Shaping a minibinder against an Rrf2 family regulator

The surface covered by this binder had two parts. One was a helical patch with small alanines set among longer polar and charged side chains. The other was a neighboring loop carrying an arginine, a proline, glycines and a phenylalanine. Both belong to a bacterial transcriptional regulator of the Rrf2 family.

The target sequence: MLKISEAASLALHTMVLLAGEPDRQLSAREIAAELKVSEAHLAKVLQRLARYRLVNSVRGPKGGFSLNRSYSEVSLLDIYEAIEGPMVDRHCFRTTRVCSANSCIFGGLLIDVNRQIKDYLAAKKLPELAGYVGSAQWVSAGK

The starting minibinder, 80 residues long: HLTEEEKFELGWKYLIFLLEYFPLAYKAKYGKKPDFHLDPPDIENEIIILYVQTDKGIEEYELTYDFLRRLYERYKRENQ

Computed backbone of the complex, before any changes:
């Protein structure tokens, strides 16, 4: 089964949060507050996102992070792979294969589930998810 | 002498370090939490700019990679 690390989860939510604020720079402090994590933990994720040019940074006291202008083509898979590396097809729970290639006790289940997850992540583009994460949800559910 | 990749890695390493270190050092010296902001690293110039809100306005401190390397190494020794 696919495991989404804490770093990958944070990266995904950071990118979706920024997609809801496409005309603003959000500071690391603002993002960390919205996602309820420390700035130091978030900074490690932001480093990876910046390395892969998924976010831009603006310096100065009112600076922060924003999406790269081509973010409309960014999928959830792109974000996941920036953190975890390429999602490989996994057909075994173990990291070391102990079964023959044609006699897995799970009968190909893990291959199917992994492919389904990968296909979902690849199909979801960032603009579709704008507003799924953000302060509007946290200020008031009725407002 | 540093490659562009090394400048990038060091800048972010020192930023993450400062996010942890600066509030602790400030509280130890002044007894209260700082109101501060750190720019993303200036990779080309090998600096990080720290902004501190004070009673007299925002004070700006330019922290070089060399200064940060020495500070980081001192911190690591003290915290083993």
């Amino acid at each position: 089964m696919l495991k989404i690390s804490e770093a990958a989860s944070l990266a995904l939510h950071t990118m979706v949060l920024l997609a809801g604020e496409p005309d603003r720079q959000l500071s690391a402090r603002e993002i960390a507050a919205e996602l309820k994590v420390s700035e130091a933990h978030l900074a490690k994720v932001l480093q990876r996102l910046a390395r892969y040019r998924l976010v831009n940074s603006v310096r100065g006291p009112k600076g922060g992070f924003s999406l790269n202008r081509s973010y409309s083509e960014v999928s959830l898979l792109d974000i996941y792979e920036a953190i975890e590396g390429p999602m490989v097809d996994r057909h075994c729970f173990r990291t070391t294969r102990v079964c023959s290639a044609n006699s897995c006790i799970f009968g190909g289940l893990l291959i199917d589930v992994n492919r389904q997850i990968k296909d979902y992540l690849a199909a979801k583009k960032l603009p579709e998810l704008a507003g799924y994460v953000g302060s509007a949800q946290w200020v008031s559910a009725g407002k | 002498h540093l490659t562009e990749e090394e400048k990038f890695e060091l800048g972010w390493k020192y930023l993450i370090f400062l996010l942890e270190y600066f509030p602790l050092a400030y509280k130890a010296k002044y007894g209260k939490k700082p109101d501060f902001h750190l720019d993303p690293p200036d990779i080309e110039n090998e600096i990080i700019i720290l902004y501190v809100q004070t009673d007299k306005g925002i004070e700006e401190y330019e922290l070089t990679y060399d200064f940060l390397r020495r500070l980081y190494e001192r911190y690591k020794r003290e915290n083993q």

All structures and binding outcomes described here came from computational prediction, and none was measured.

At the start, the binder's first helix lay across the helical patch. Its Phe8, Trp12, Ile16 and Leu19 supplied the nonpolar contacts, while its Glu9 hydrogen bonded to target Gln47 and paired with target Arg51. Binder Asp35 and the backbone of Phe36 held target Arg29. The target loop, from Ser57 to Phe65, was met by binder Asp39, Pro40, Asp42 and Tyr51. At each step, a script made one or two substitutions in the best design so far, called the reference, and the variant was compared with it.

The first step was I58V, which removed one carbon from a side chain in the binder's third strand. Ile58 had no lasting contact with the target. The substitution was predicted to be tolerated, with no real gain, so the reference stayed as it was. Valine made no steady contact either, which probably explains the indifference.

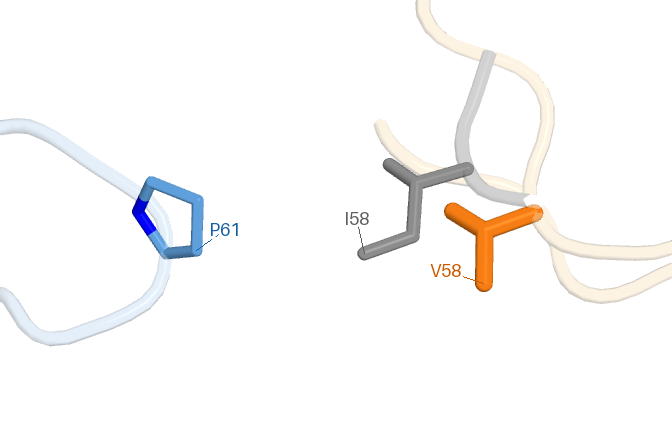
I58V near target Pro61, with the old side chain in gray, the new one in orange and the target in blue. Here and below, any dashes link polar atoms that lie close in one sampled model; the text counts only contacts that most of the models share.

Next came K27E together with D39G. Binder Lys27, in the first helix, had no regular partner on the target, whereas the loop residue Asp39 rested against target Arg59 and hydrogen bonded to the backbone of Gly60. The pair was predicted to be advantageous, and both entered the reference. Neither new residue held a contact, but binder Pro40 now reached target Gly64, while Leu19 lost target Ala40. Glycine allows backbone angles that other residues resist and may have let the loop settle, though its effect cannot be separated from the charge reversal at position 27.

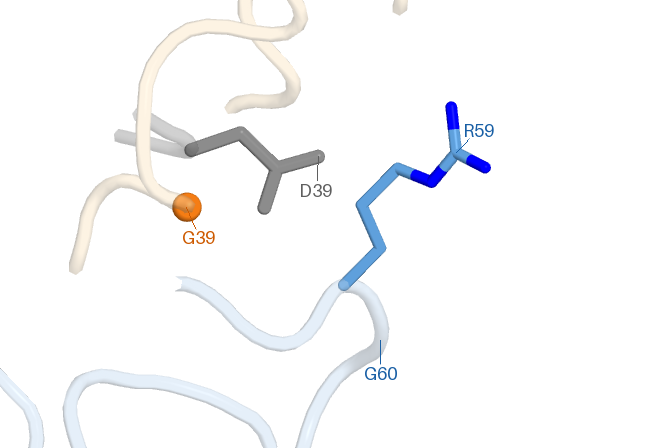
D39G beside target Arg59 and Gly60.

The third step combined W12I and Y51M. From the first helix, binder Trp12 touched target Ala43, Leu46, Gln47 and Phe65. Tyr51, in the second strand, lay against target Gly60 and Pro61 and hydrogen bonded to the Gly60 backbone. This was predicted to be severely damaging and was discarded. The variant could not be placed on the target with confidence. Isoleucine probably cannot span the area covered by a tryptophan ring, and methionine lacks both the ring and the hydroxyl of tyrosine, so either loss could have been responsible.

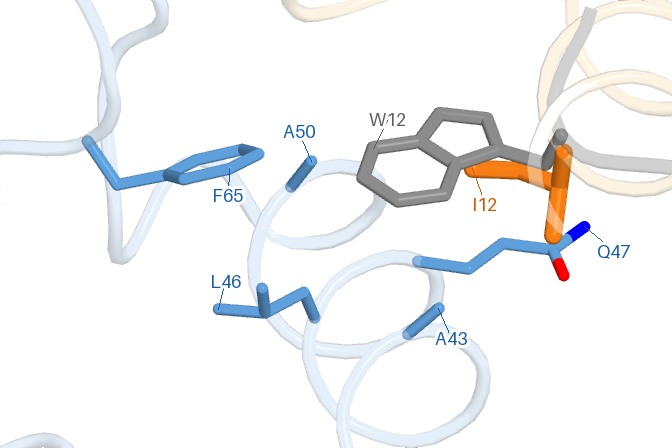
W12I laid onto the earlier pose, among target Ala43, Leu46, Gln47, Ala50 and Phe65.

P40L altered the binder loop where proline sat against target Ser57, Gly64 and Phe65. The prediction was of heavy damage, and proline stayed. No reliable bound arrangement emerged. Since leucine is also nonpolar, the site seems to have needed more than hydrophobicity, perhaps proline's compact shape or its restraint on the backbone.

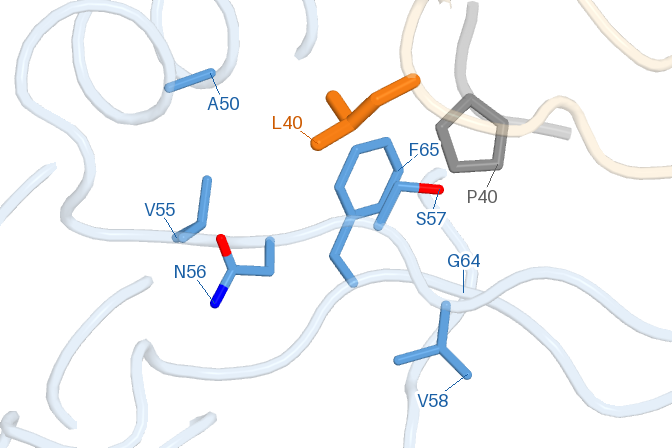
P40L with target Ala50, Val55, Asn56, Ser57, Val58, Gly64 and Phe65.

E5N and D42S each exchanged an acid for a neutral polar residue. Binder Glu5, in the first helix, had formed a salt bridge with target Arg51, and the loop residue Asp42 had both leaned on and paired with target Arg59. Together they were predicted to be damaging, and neither was kept. The variant's position was uncertain, but removing charge partners from two target arginines is a plausible cause.

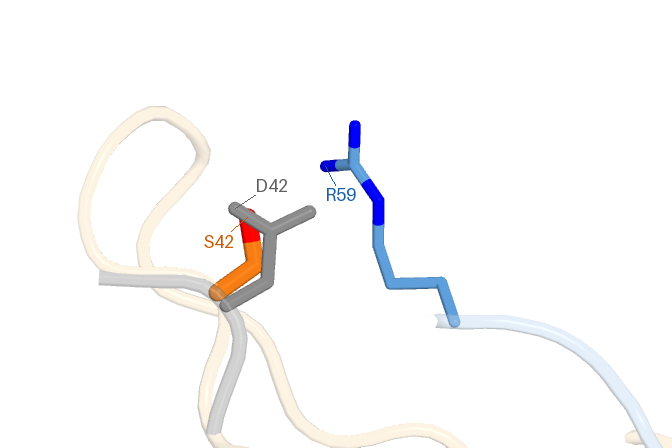
D42S laid onto the earlier pose, next to target Arg59.

The sixth step paired I16T with Y51D. Binder Ile16 had contacted Ala43 and Lys44 on the target's helical patch, and Tyr51 had covered target Gly60 and Pro61. Predicted to be strongly damaging, the variant was dropped, and it yielded no trustworthy complex. Both replacements were smaller and more polar, so lost nonpolar packing is a reasonable reading. Once again Tyr51 had changed in company, leaving its own share unknown.

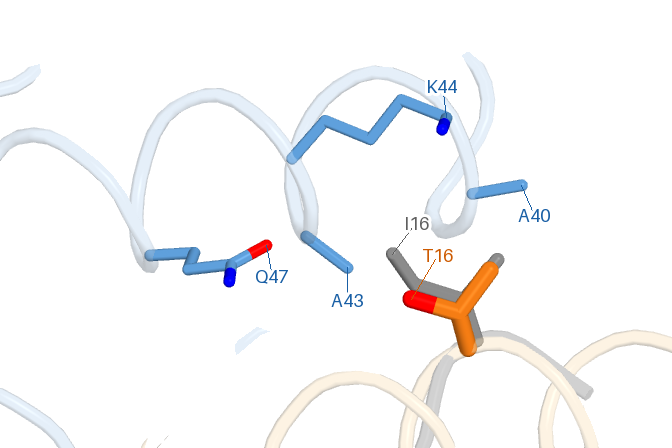
I16T facing target Ala40, Ala43, Lys44 and Gln47.

F8E and H37Y followed. Binder Phe8 had lain across target Gln47, Ala50 and Arg51, while His37, in the first strand, hydrogen bonded to the backbone of target Pro61. The predicted damage was large, and the reference was unchanged. New contacts could not be assigned reliably. Glutamate near an arginine might look attractive, but it gives up a broad nonpolar face, and tyrosine may be too long to reproduce the histidine's hydrogen bond. Either could account for the result.

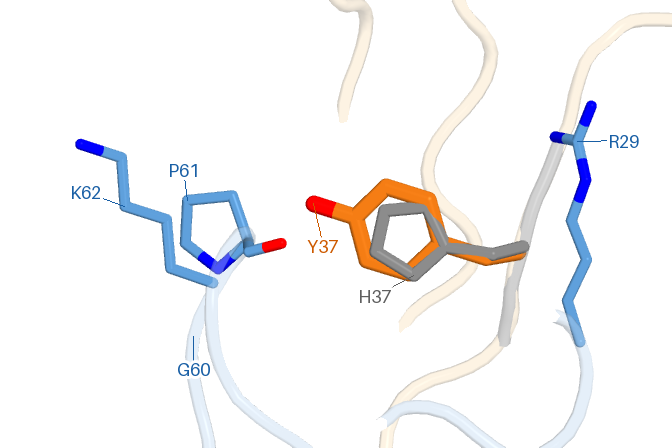
H37Y laid onto the earlier pose, with target Arg29, Gly60, Pro61 and Lys62.

E60R reversed a charge in the binder's third strand, where Glu60 had only grazed target Pro61. It was predicted to be damaging and was set aside. With no dependable placement, the reason is tentative: a long, positive side chain may be unwelcome beside a target loop that already carries Arg59 and Lys62.

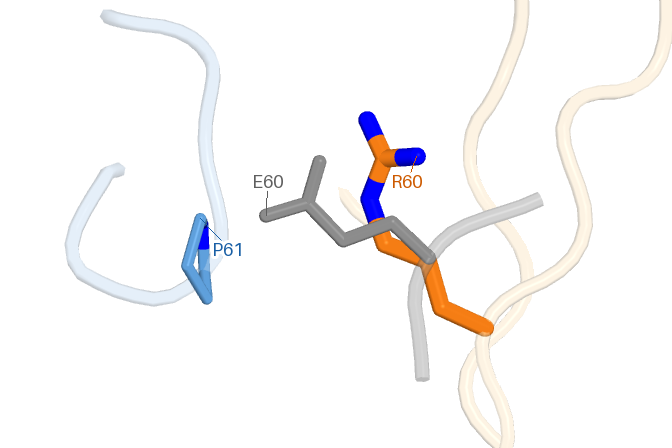
E60R near target Pro61.

The ninth step replaced two binder isoleucines, through I49G in the second strand and I58E in the third. Neither had been in steady contact with the target. The combination was predicted to be highly advantageous and became the reference. Gly49 made no lasting contact and Glu58 merely brushed target Pro61, but elsewhere binder Ile47 came against target Arg59 and binder Glu62 formed a salt bridge with it. Removing bulk at position 49 may have made room for that arginine, and the added acid may have suited the basic loop. The two effects were not tested apart.

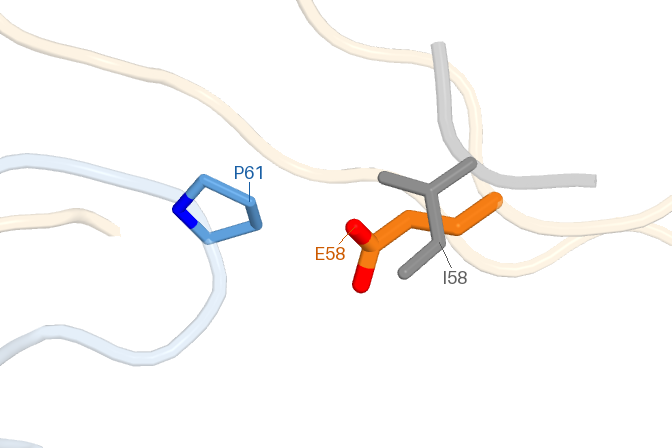
I58E alongside target Pro61.

E5R and Y51F were then made together. Binder Glu5 still paired with target Arg51, and Tyr51 still lay on target Gly60 and Pro61. The outcome was predicted to be very damaging, so both were rejected. Phe51 preserved the ring contacts, but Arg5 found no stable partner, and binder His37 lost its hydrogen bond to the Pro61 backbone. Replacing a salt bridge with like charges was probably costly, although the missing tyrosine hydroxyl may also have mattered.

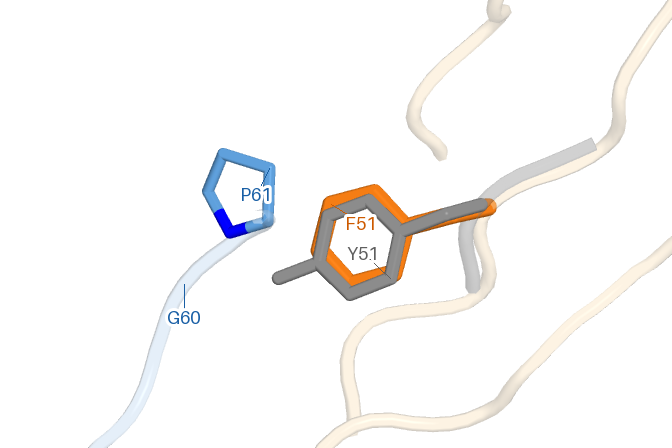
Y51F against target Gly60 and Pro61.

Q53K put a positive charge in the binder's second strand, at a glutamine with no consistent target contact. This substitution was predicted to be advantageous and was carried forward. Lys53 made no consistent contact either, and binder Asp42 and Ile47 both lost their close packing with target Arg59, though the Asp42 salt bridge survived. The contacts do not explain the gain.

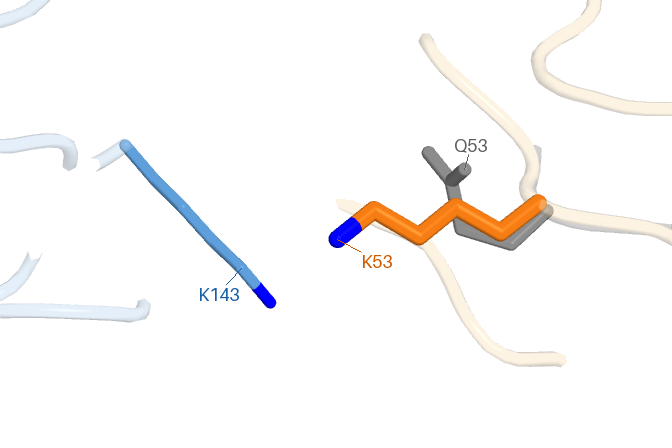
Q53K with target Lys143.

The twelfth step made two substitutions in a binder loop, D42E and N45V. Asp42 had held its salt bridge to target Arg59, which Asn45 touched only lightly. The pair was predicted to do severe damage and was not adopted. The binding geometry became uncertain. Glutamate keeps the charge but adds a carbon, which may have misplaced the acid; alternatively, branched valine may have fitted the loop's backbone poorly.

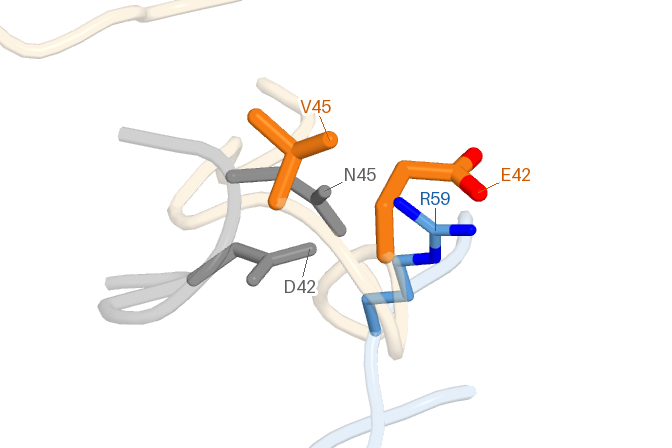
D42E and N45V laid onto the earlier pose, around target Arg59.

K76L changed a lysine in the binder's second helix that did not engage the target. Leucine was predicted to be tolerated but brought no clear benefit, and Lys76 remained. The new side chain also stayed out of the interface, consistent with the neutral result.

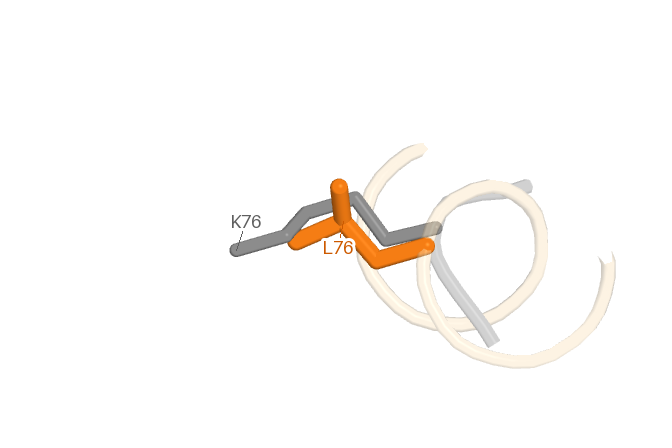
K76L, with no target residue close enough to be drawn.

E60N returned to the third-strand glutamate at the fringe of target Pro61. Here the change was predicted to be advantageous, and Asn60 joined the reference. It made fuller contact with Pro61, and binder Asp42 regained its packing against target Arg59. A shorter, neutral side chain apparently fitted this spot better than either glutamate or the arginine tried earlier.

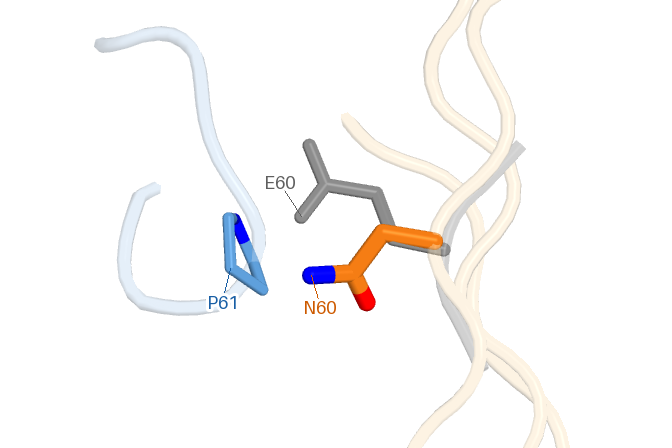
E60N next to target Pro61.

N60Y then exchanged that asparagine, with its contact to target Pro61, for an aromatic ring. The substitution was predicted to be sharply damaging, so asparagine was retained. Tyr60 left Pro61 and only skimmed target Arg59. Binder His37 lost its hydrogen bond to the Pro61 backbone, although Ile16 picked up target Lys44. Rings often stack well on proline, but this one was probably too bulky, in line with the shortest residue tried here faring best.

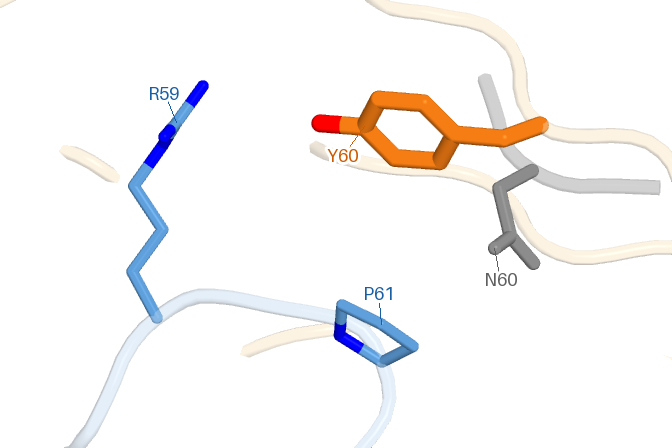
N60Y with target Arg59 and Pro61.

I47M altered a residue in the binder's second strand that by now had only marginal contact with target Arg59. The prediction was essentially unchanged, making this a tolerated substitution that did not displace the reference. Methionine touched Arg59 just as lightly, and binder Asp42 lost its packing there. The position seemed to accept either nonpolar shape.

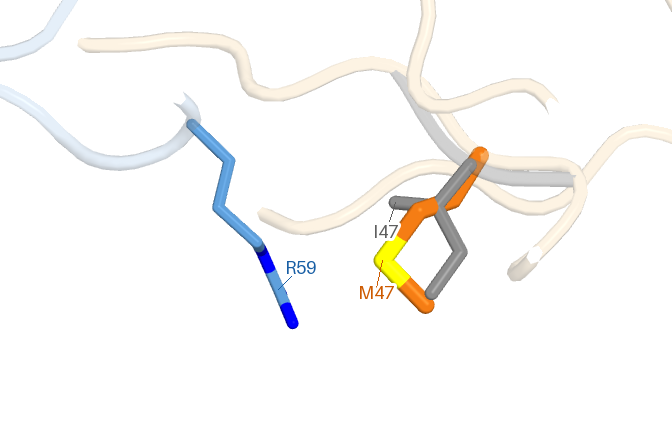
I47M beside target Arg59.

P40F and D42E came together in the seventeenth step. Binder Pro40 had nestled against target Ser57, Gly64 and Phe65, and Asp42 had both packing and a salt bridge with target Arg59. The variant was predicted to be heavily damaging to binding and was discarded, with no credible bound arrangement to inspect. Phenylalanine may have failed for the same reasons as leucine. D42E had now appeared in two poor variants, but never alone, so its own cost remained unresolved.

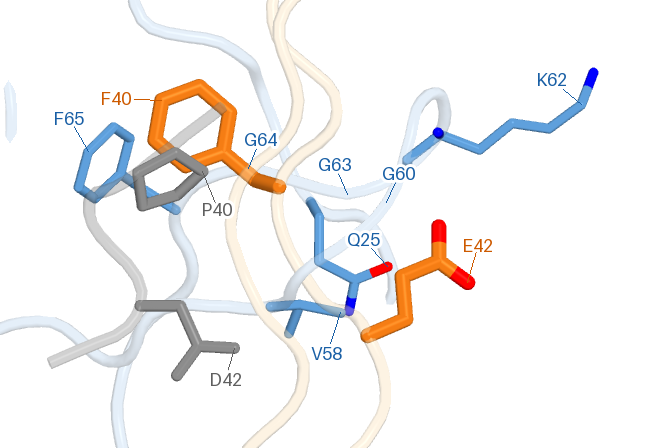
P40F and D42E laid onto the earlier pose, with target Gln25, Val58, Gly60, Lys62, Gly63, Gly64 and Phe65.

The best design overall was the reference reached at the fourteenth step, carrying K27E, D39G, I49G, Q53K, I58E and E60N. It was predicted to be far better than the start, with a confidently modelled interface.

Its sequence: HLTEEEKFELGWKYLIFLLEYFPLAYEAKYGKKPDFHLGPPDIENEIIGLYVKTDKGEENYELTYDFLRRLYERYKRENQ

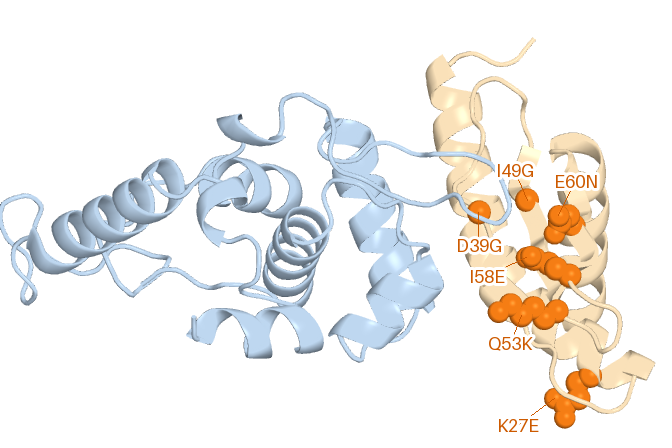
The whole final complex, with the target in pale blue, the binder in pale orange and side chains that differ from the start as orange spheres.

On the target's helical patch, the predictions favored keeping large nonpolar binder residues: Phe8 over Gln47, Ala50 and Arg51, Trp12 reaching from Ala43 to Phe65, and Ile16 on Ala43. Variants that made these smaller or more polar fared badly, though each carried a second substitution. Around them, the favored design gave target arginines acidic partners, with binder Glu5 and Glu9 for Arg51, Asp35 for Arg29, and Asp42 and Glu62 for Arg59. Of those acids, only Glu5 and Asp42 were varied, and never alone.

At the target loop, the predictions favored a close fit from binder Pro40, the ring of Tyr51, the hydrogen bond of His37 and a small, neutral Asn60. The clearest things to avoid, each shown by a single substitution, were leucine at binder position 40 and arginine or tyrosine at position 60. Removing the acids that face the arginines also looked unfavorable. The predicted gains came from leaving the central contacts intact and changing positions around or beyond them, including two pairs that introduced glycine at binder positions 39 and 49.